The starting design was an 85-residue minibinder set against a HicB-like antitoxin domain-containing protein from the Microgenomates group.

Target sequence: MKIAAPMTVKIMIDKRSKDAPFVAYTPELDVASCGPTEDKARQNLHEAIEIVLEEAERKGRLKELLEELGFQKKKGRLIPPRVTFETFLFPKIRLT

Starting design: DDRAAALVSLPDAGAGDAFQGIFVYQDEDGLQVLDLSFRLDSDDRVVATLDAPASVIDDPDIREDIRDALEHFLGTDDFDVEFVQ

The binder's first strand paired with a target strand, with binder Ile22, Val24 and Gln26 forming backbone hydrogen bonds to target Met7, Ala5 and Ile3, respectively. Its second strand laid Leu31, Val33 and Asp35 along a target helix, between His46 and Glu54. Its third helix lay over target Lys2, Ala4 and Pro6 and reached Arg77.

None of these binders was made or tested; all structures and binding effects were predicted.

## Step 1: Ser9→Asp

Ser9→Asp left the binder's predicted hold on the target tighter than that of the starting design. Neither residue, in the binder's first helix, made a lasting target contact, so the contacts did not explain the gain. The variant became the current lead.

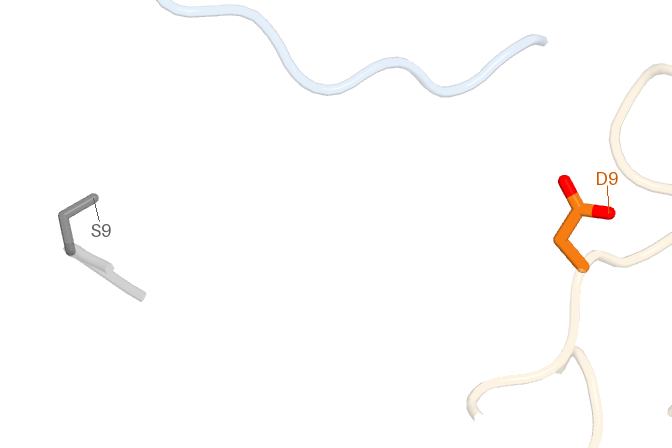
Ser9→Asp, with the old binder laid onto the new pose, the old side chain gray and the new one orange; target residues, otherwise blue, are too distant to be drawn. These views use one predicted model apiece and draw its polar contacts as dashes; the text counts only contacts that most of the models share.

## Step 2: Gly21→His

The computed effect of Gly21→His on binding was favorable. In the first strand, glycine had only grazed target Met7, Val9 and Arg42, and histidine likewise grazed Met7, Thr8 and Val9. However, neighboring binder Gln20 gained a backbone hydrogen bond with target Val9 and a hydrogen bond to Glu38. Replacing a flexible glycine may have steadied the strand and extended its pairing. His21 was carried forward.

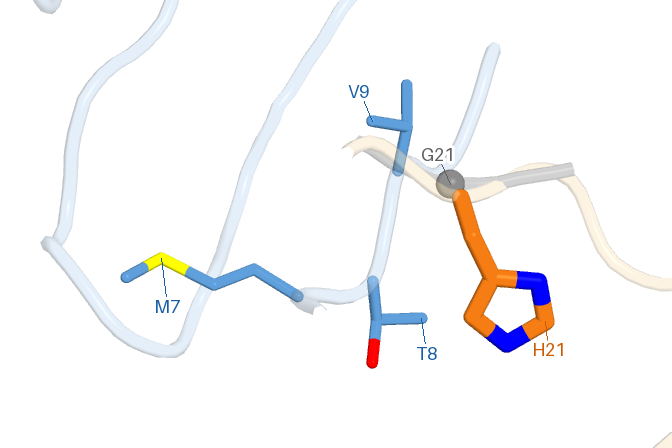
Gly21→His, with target Met7, Thr8 and Val9.

## Step 3: His21→Gly and Ile22→Pro

The form carrying His21→Gly and Ile22→Pro was predicted to grip the target less tightly than the current lead. Pro22 kept a backbone hydrogen bond with target Met7 and still lay against Met7 and Val9, but touched Ile49 instead of His46. The binder shifted, rearranging its contacts along the target helix, and its Gln20 lost both bonds gained in step 2. Either glycine's flexibility or proline's poor fit to a paired strand could have been responsible. Neither was kept.

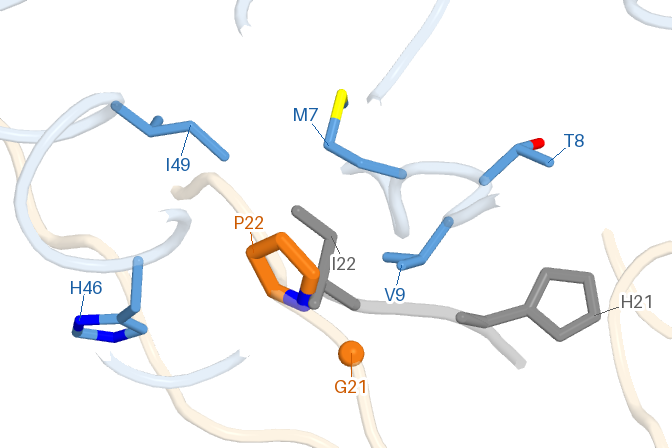
His21→Gly and Ile22→Pro, with target Met7, Thr8, Val9, His46 and Ile49.

## Step 4: Ile22→Asn and Ala69→Glu

Modelling Ile22→Asn with Ala69→Glu suggested far poorer binding. In the current lead, Ile22 rested against target Met7, Val9 and His46, and third-helix Ala69 against target Ala4. The variant could not be placed reliably on the target. Both substitutions put polar groups into largely nonpolar contacts, a plausible cost, although their effects were not separated. The pair was discarded.

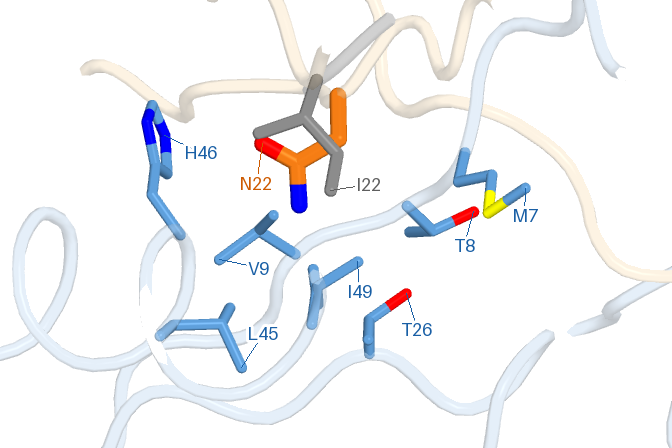
Ile22→Asn, with the variant laid onto the earlier pose near target Met7, Val9, His46 and Ile49.

## Step 5: Val33→Ala

With Val33→Ala, the binder's affinity was expected to fall. Valine in the second strand had contacted target His46 and Ile49, whereas alanine kept His46 but no longer reached Ile49. New contacts, including a hydrogen bond from its backbone to target Glu50, apparently did not make up for the reduced hydrophobic cover of the helix. Val33 was retained.

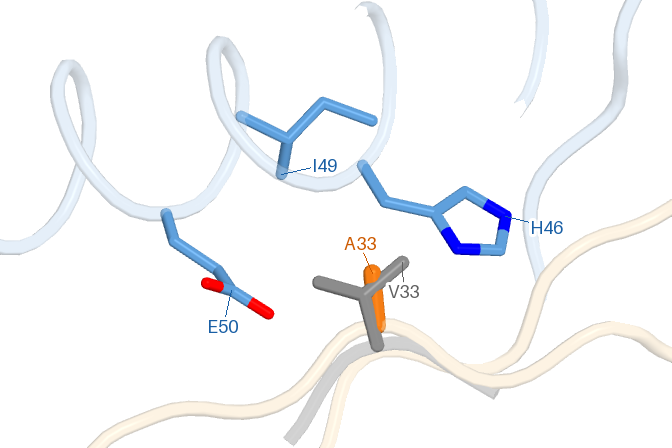
Val33→Ala, with target His46, Ile49 and Glu50.

## Step 6: Asp35→Gln

Asp35→Gln was tried, and modelled binding dropped. This second-strand residue exchanged a hydrogen bond to target His46 for one to Arg42. The short, negatively charged aspartate may have suited this histidine- and arginine-bearing patch better than a longer, neutral amide. Asp35 stayed.

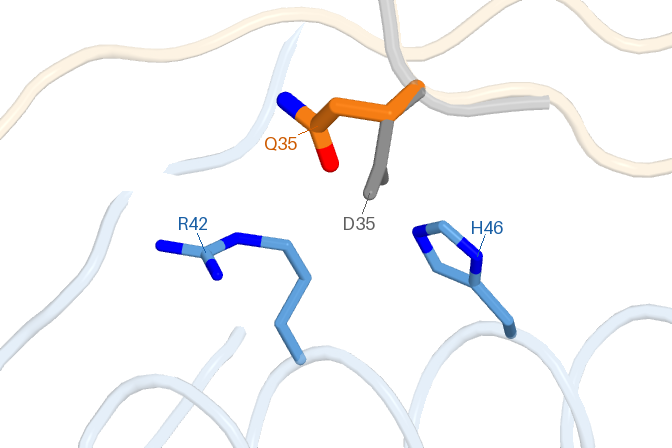
Asp35→Gln, with target Arg42 and His46.

## Step 7: Asp65→Trp

Asp65→Trp left the predicted hold looser than that of the current lead. Aspartate in the third helix had formed a salt bridge with target Lys2, while tryptophan leaned on Ala4 instead. A second salt bridge, from binder Asp68 to target Arg77, also disappeared, as did the packing of binder Gln26 against target Ile3. These losses seemed to outweigh new contacts elsewhere with target Glu54 and Phe85, and the substitution was dropped.

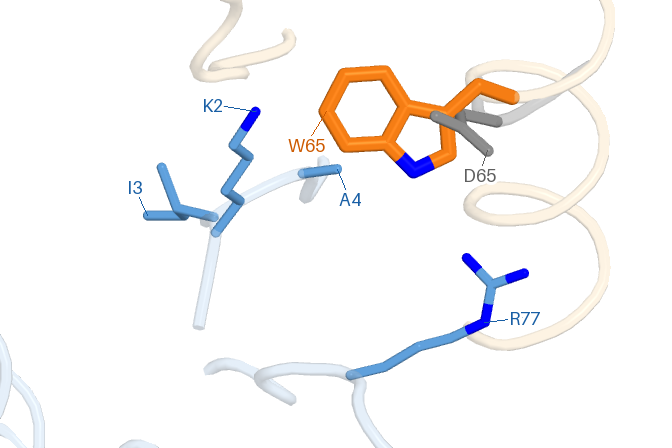
Asp65→Trp, with target Lys2, Ile3, Ala4 and Arg77.

## Step 8: Val24→Ile

The predicted effect of Val24→Ile on binding was unfavorable. Isoleucine preserved the first strand's backbone bond with target Ala5 and its contacts with Ile3 and Met7, and additionally reached Leu53. Binder Val33, however, lost touch with target Ile49, as had position 33 in step 5. The extra carbon may have crowded an already filled space and disturbed the adjacent packing. Val24 was kept.

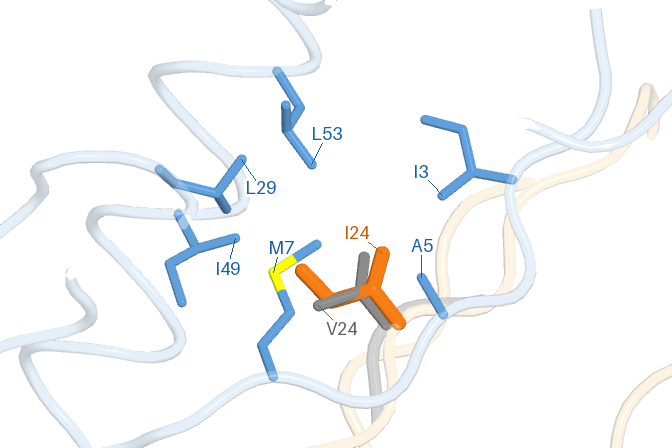
Val24→Ile, with target Ile3, Ala5, Met7, Leu29, Ile49 and Leu53.

## Step 9: Phe23→Asp

The Phe23→Asp form was predicted to grip the target far less tightly. The first-strand phenylalanine had covered target Ala4, Ala5 and Pro6, and without it no dependable bound arrangement emerged. A small carboxylate would probably cover this nonpolar stretch poorly and find no countercharge there. The current lead was unchanged.

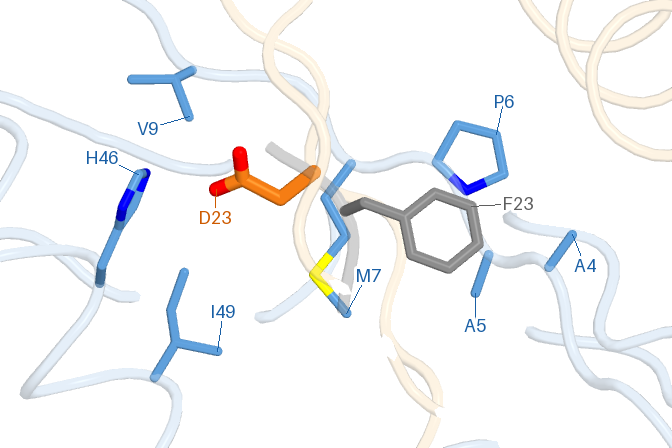
Phe23→Asp, with target residues including Ala4, Ala5, Pro6 and Met7.

## Step 10: Leu7→Val and Phe23→Trp

Modelling Leu7→Val with Phe23→Trp suggested much poorer binding. First-helix Leu7 had made no persistent target contact, whereas Phe23 had sat directly on target Ala4, Ala5 and Pro6. The variant's position on the target was uncertain. Tryptophan may have been too bulky for that site, but an effect of Val7 on the binder's own fold could not be excluded. Both were set aside.

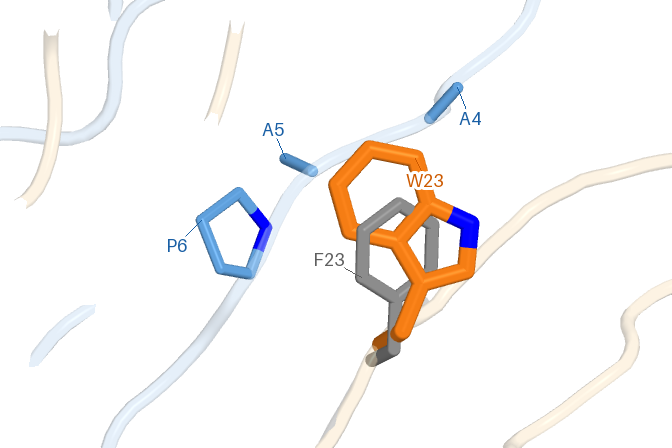
Phe23→Trp, with target Ala4, Ala5 and Pro6.

## Step 11: Ala5→Gln

With Ala5→Gln in the binder, affinity was expected to hold roughly steady. Neither side chain at this first-helix position engaged the target consistently, which fitted the lack of a clear effect. The substitution was not carried forward.

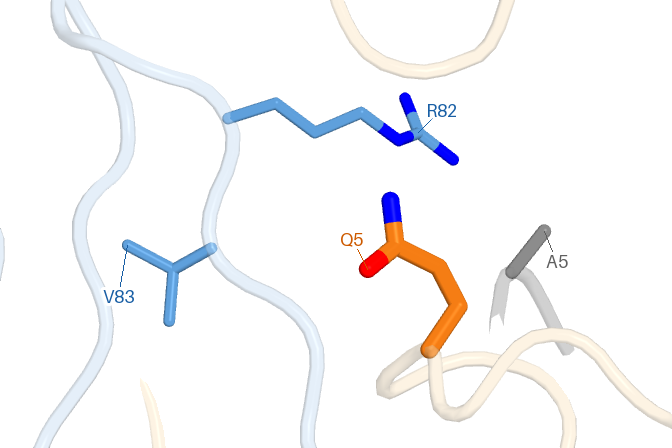
Binder Ala5→Gln, with the old binder laid onto the new pose near target Arg82 and Val83.

## Step 12: Ile22→Tyr

Ile22→Tyr was tried, and modelled binding dropped sharply. Isoleucine had combined backbone pairing to target Met7 with side-chain contacts to Met7, Val9 and His46; the tyrosine variant had no trustworthy placement. Together with the proline and asparagine variants, each accompanied by a second substitution, this suggested a site suited to a moderately sized, strand-favoring hydrophobic residue. Ile22 remained.

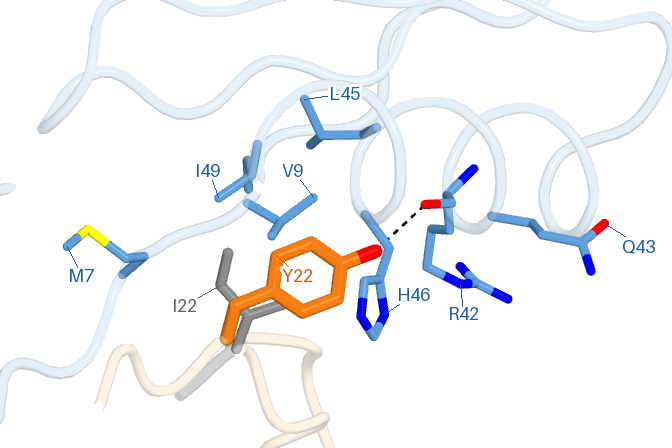
Ile22→Tyr, with target residues including Met7, Val9, His46 and Ile49.

## Step 13: Gln20→Glu

Gln20→Glu left the predicted hold tighter than that of the current lead. Glutamate kept the first strand's backbone bond with target Val9 and replaced a hydrogen bond to Arg42 with a salt bridge and packing contact. It also gave up the hydrogen bond to target Glu38, now a nearby like charge, but attraction to the arginine apparently prevailed. Elsewhere, binder Tyr25 gained a hydrogen bond to target Lys2 and binder Leu31 met target Glu54, while binder Leu36 left target Pro6. Glu20 joined Asp9 and His21 in the current lead.

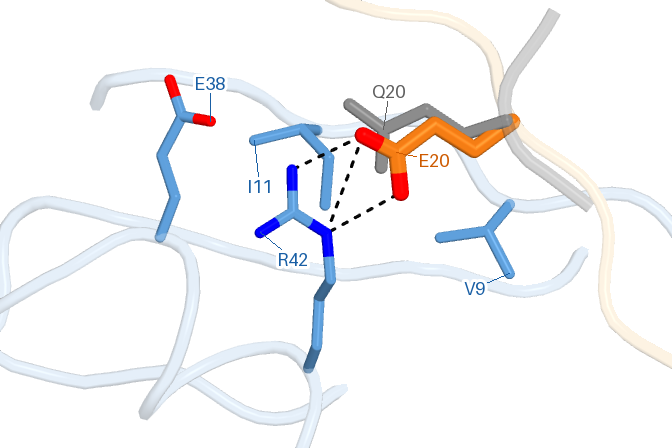
Gln20→Glu, with target Val9, Ile11, Glu38 and Arg42.

## Step 14: Gln26→Met and Phe73→Trp

The computed effect of Gln26→Met with Phe73→Trp on binding was favorable. First-strand Met26 retained backbone pairing and packing with target Ile3. It lacked glutamine's additional hydrogen bonds to Ile3 and Glu57, but lay against target Glu57 and Leu62. In the third helix, Trp73 stayed on target Pro6 without phenylalanine's contact to Pro80, and binder Tyr25 lost its hydrogen bond to target Lys2. Methionine's flexible, nonpolar chain may have suited the surface around Ile3 and Leu62, although neither substitution was examined alone. Both were carried forward.

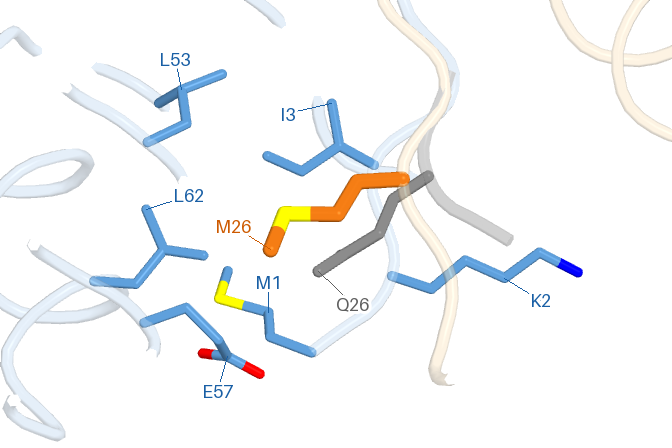
Gln26→Met, with target residues including Ile3, Leu53, Glu57 and Leu62.

## Step 15: Leu7→Pro

The Leu7→Pro form was predicted to grip the target about as tightly as the current lead. Neither residue maintained a target contact. Proline can disrupt a helix, but any such effect in the binder's first helix seemed to matter little at the interface. Leu7 was retained.

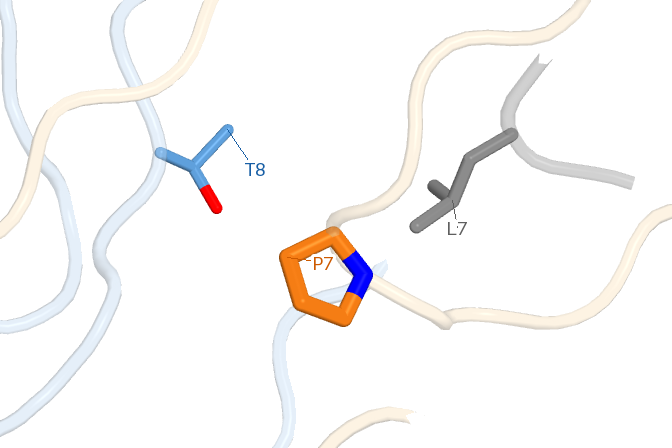
Leu7→Pro, with the old binder laid onto the new pose near target Thr8.

## Step 16: His72→Asp

Modelling His72→Asp suggested essentially unchanged binding. Histidine in the third helix had rested against target Arg77, and aspartate formed a salt bridge with it instead. Meanwhile, binder Val24 and Tyr25 lost their packing with target Ile3 and Lys2, respectively. The gain and losses may have cancelled, and His72 was kept.

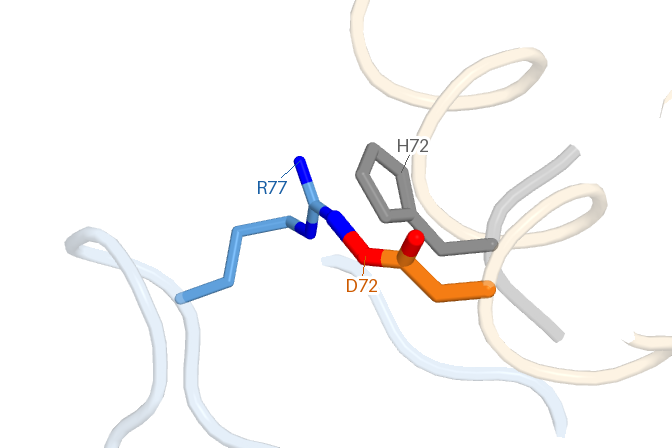
His72→Asp, with target Arg77.

## The resulting design and the target's preferences

The best design was that of step 14, carrying Ser9→Asp, Gln20→Glu, Gly21→His, Gln26→Met and Phe73→Trp. It was predicted to bind far better than the starting design, with a confidently modelled interface.

Final design: DDRAAALVDLPDAGAGDAFEHIFVYMDEDGLQVLDLSFRLDSDDRVVATLDAPASVIDDPDIREDIRDALEHWLGTDDFDVEFVQ

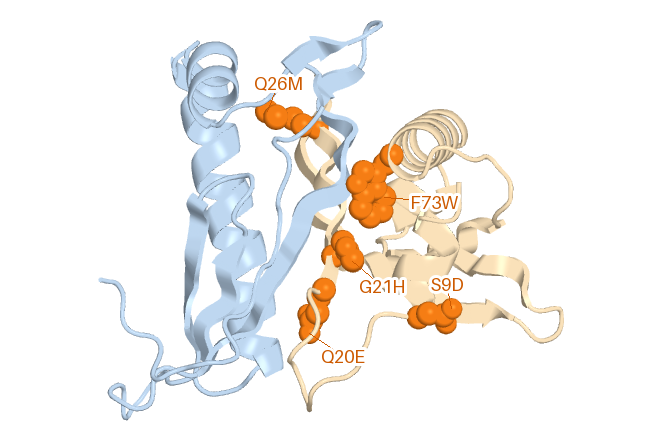
The whole final complex, with the target pale blue, the binder pale orange and the side chains that differ from the start as orange spheres.

The predictions favored a binder strand paired with the target backbone from Ile3 to Val9, through binder positions 20, 22, 24 and 26. Its center called for closely sized hydrophobic side chains: Ile22 against target Met7, Val9 and His46, Phe23 over Ala4 to Pro6, and Val24 against Ile3 and Met7. At one end, glutamate was preferred at binder position 20, facing target Arg42, and histidine over glycine at 21. At the other, Met26 was favored in combination with third-helix Trp73. Around the strand, binder Leu31 and Val33 supplied nonpolar cover for the target helix, while acidic Asp35 and Asp65 engaged target His46 and Lys2. Binder Asp9 helped for reasons the contacts did not reveal.

The predictions most strongly disfavored variants with polar or larger aromatic residues at binder positions 22 and 23, although only Tyr22 and Asp23 were examined alone. They also argued against glycine with proline at 21 and 22, enlarging Val24, shrinking Val33 and removing the charge at 35 or 65. Added contacts did not by themselves improve predicted binding, and several appeared to come at the expense of packing or charge pairs already in place.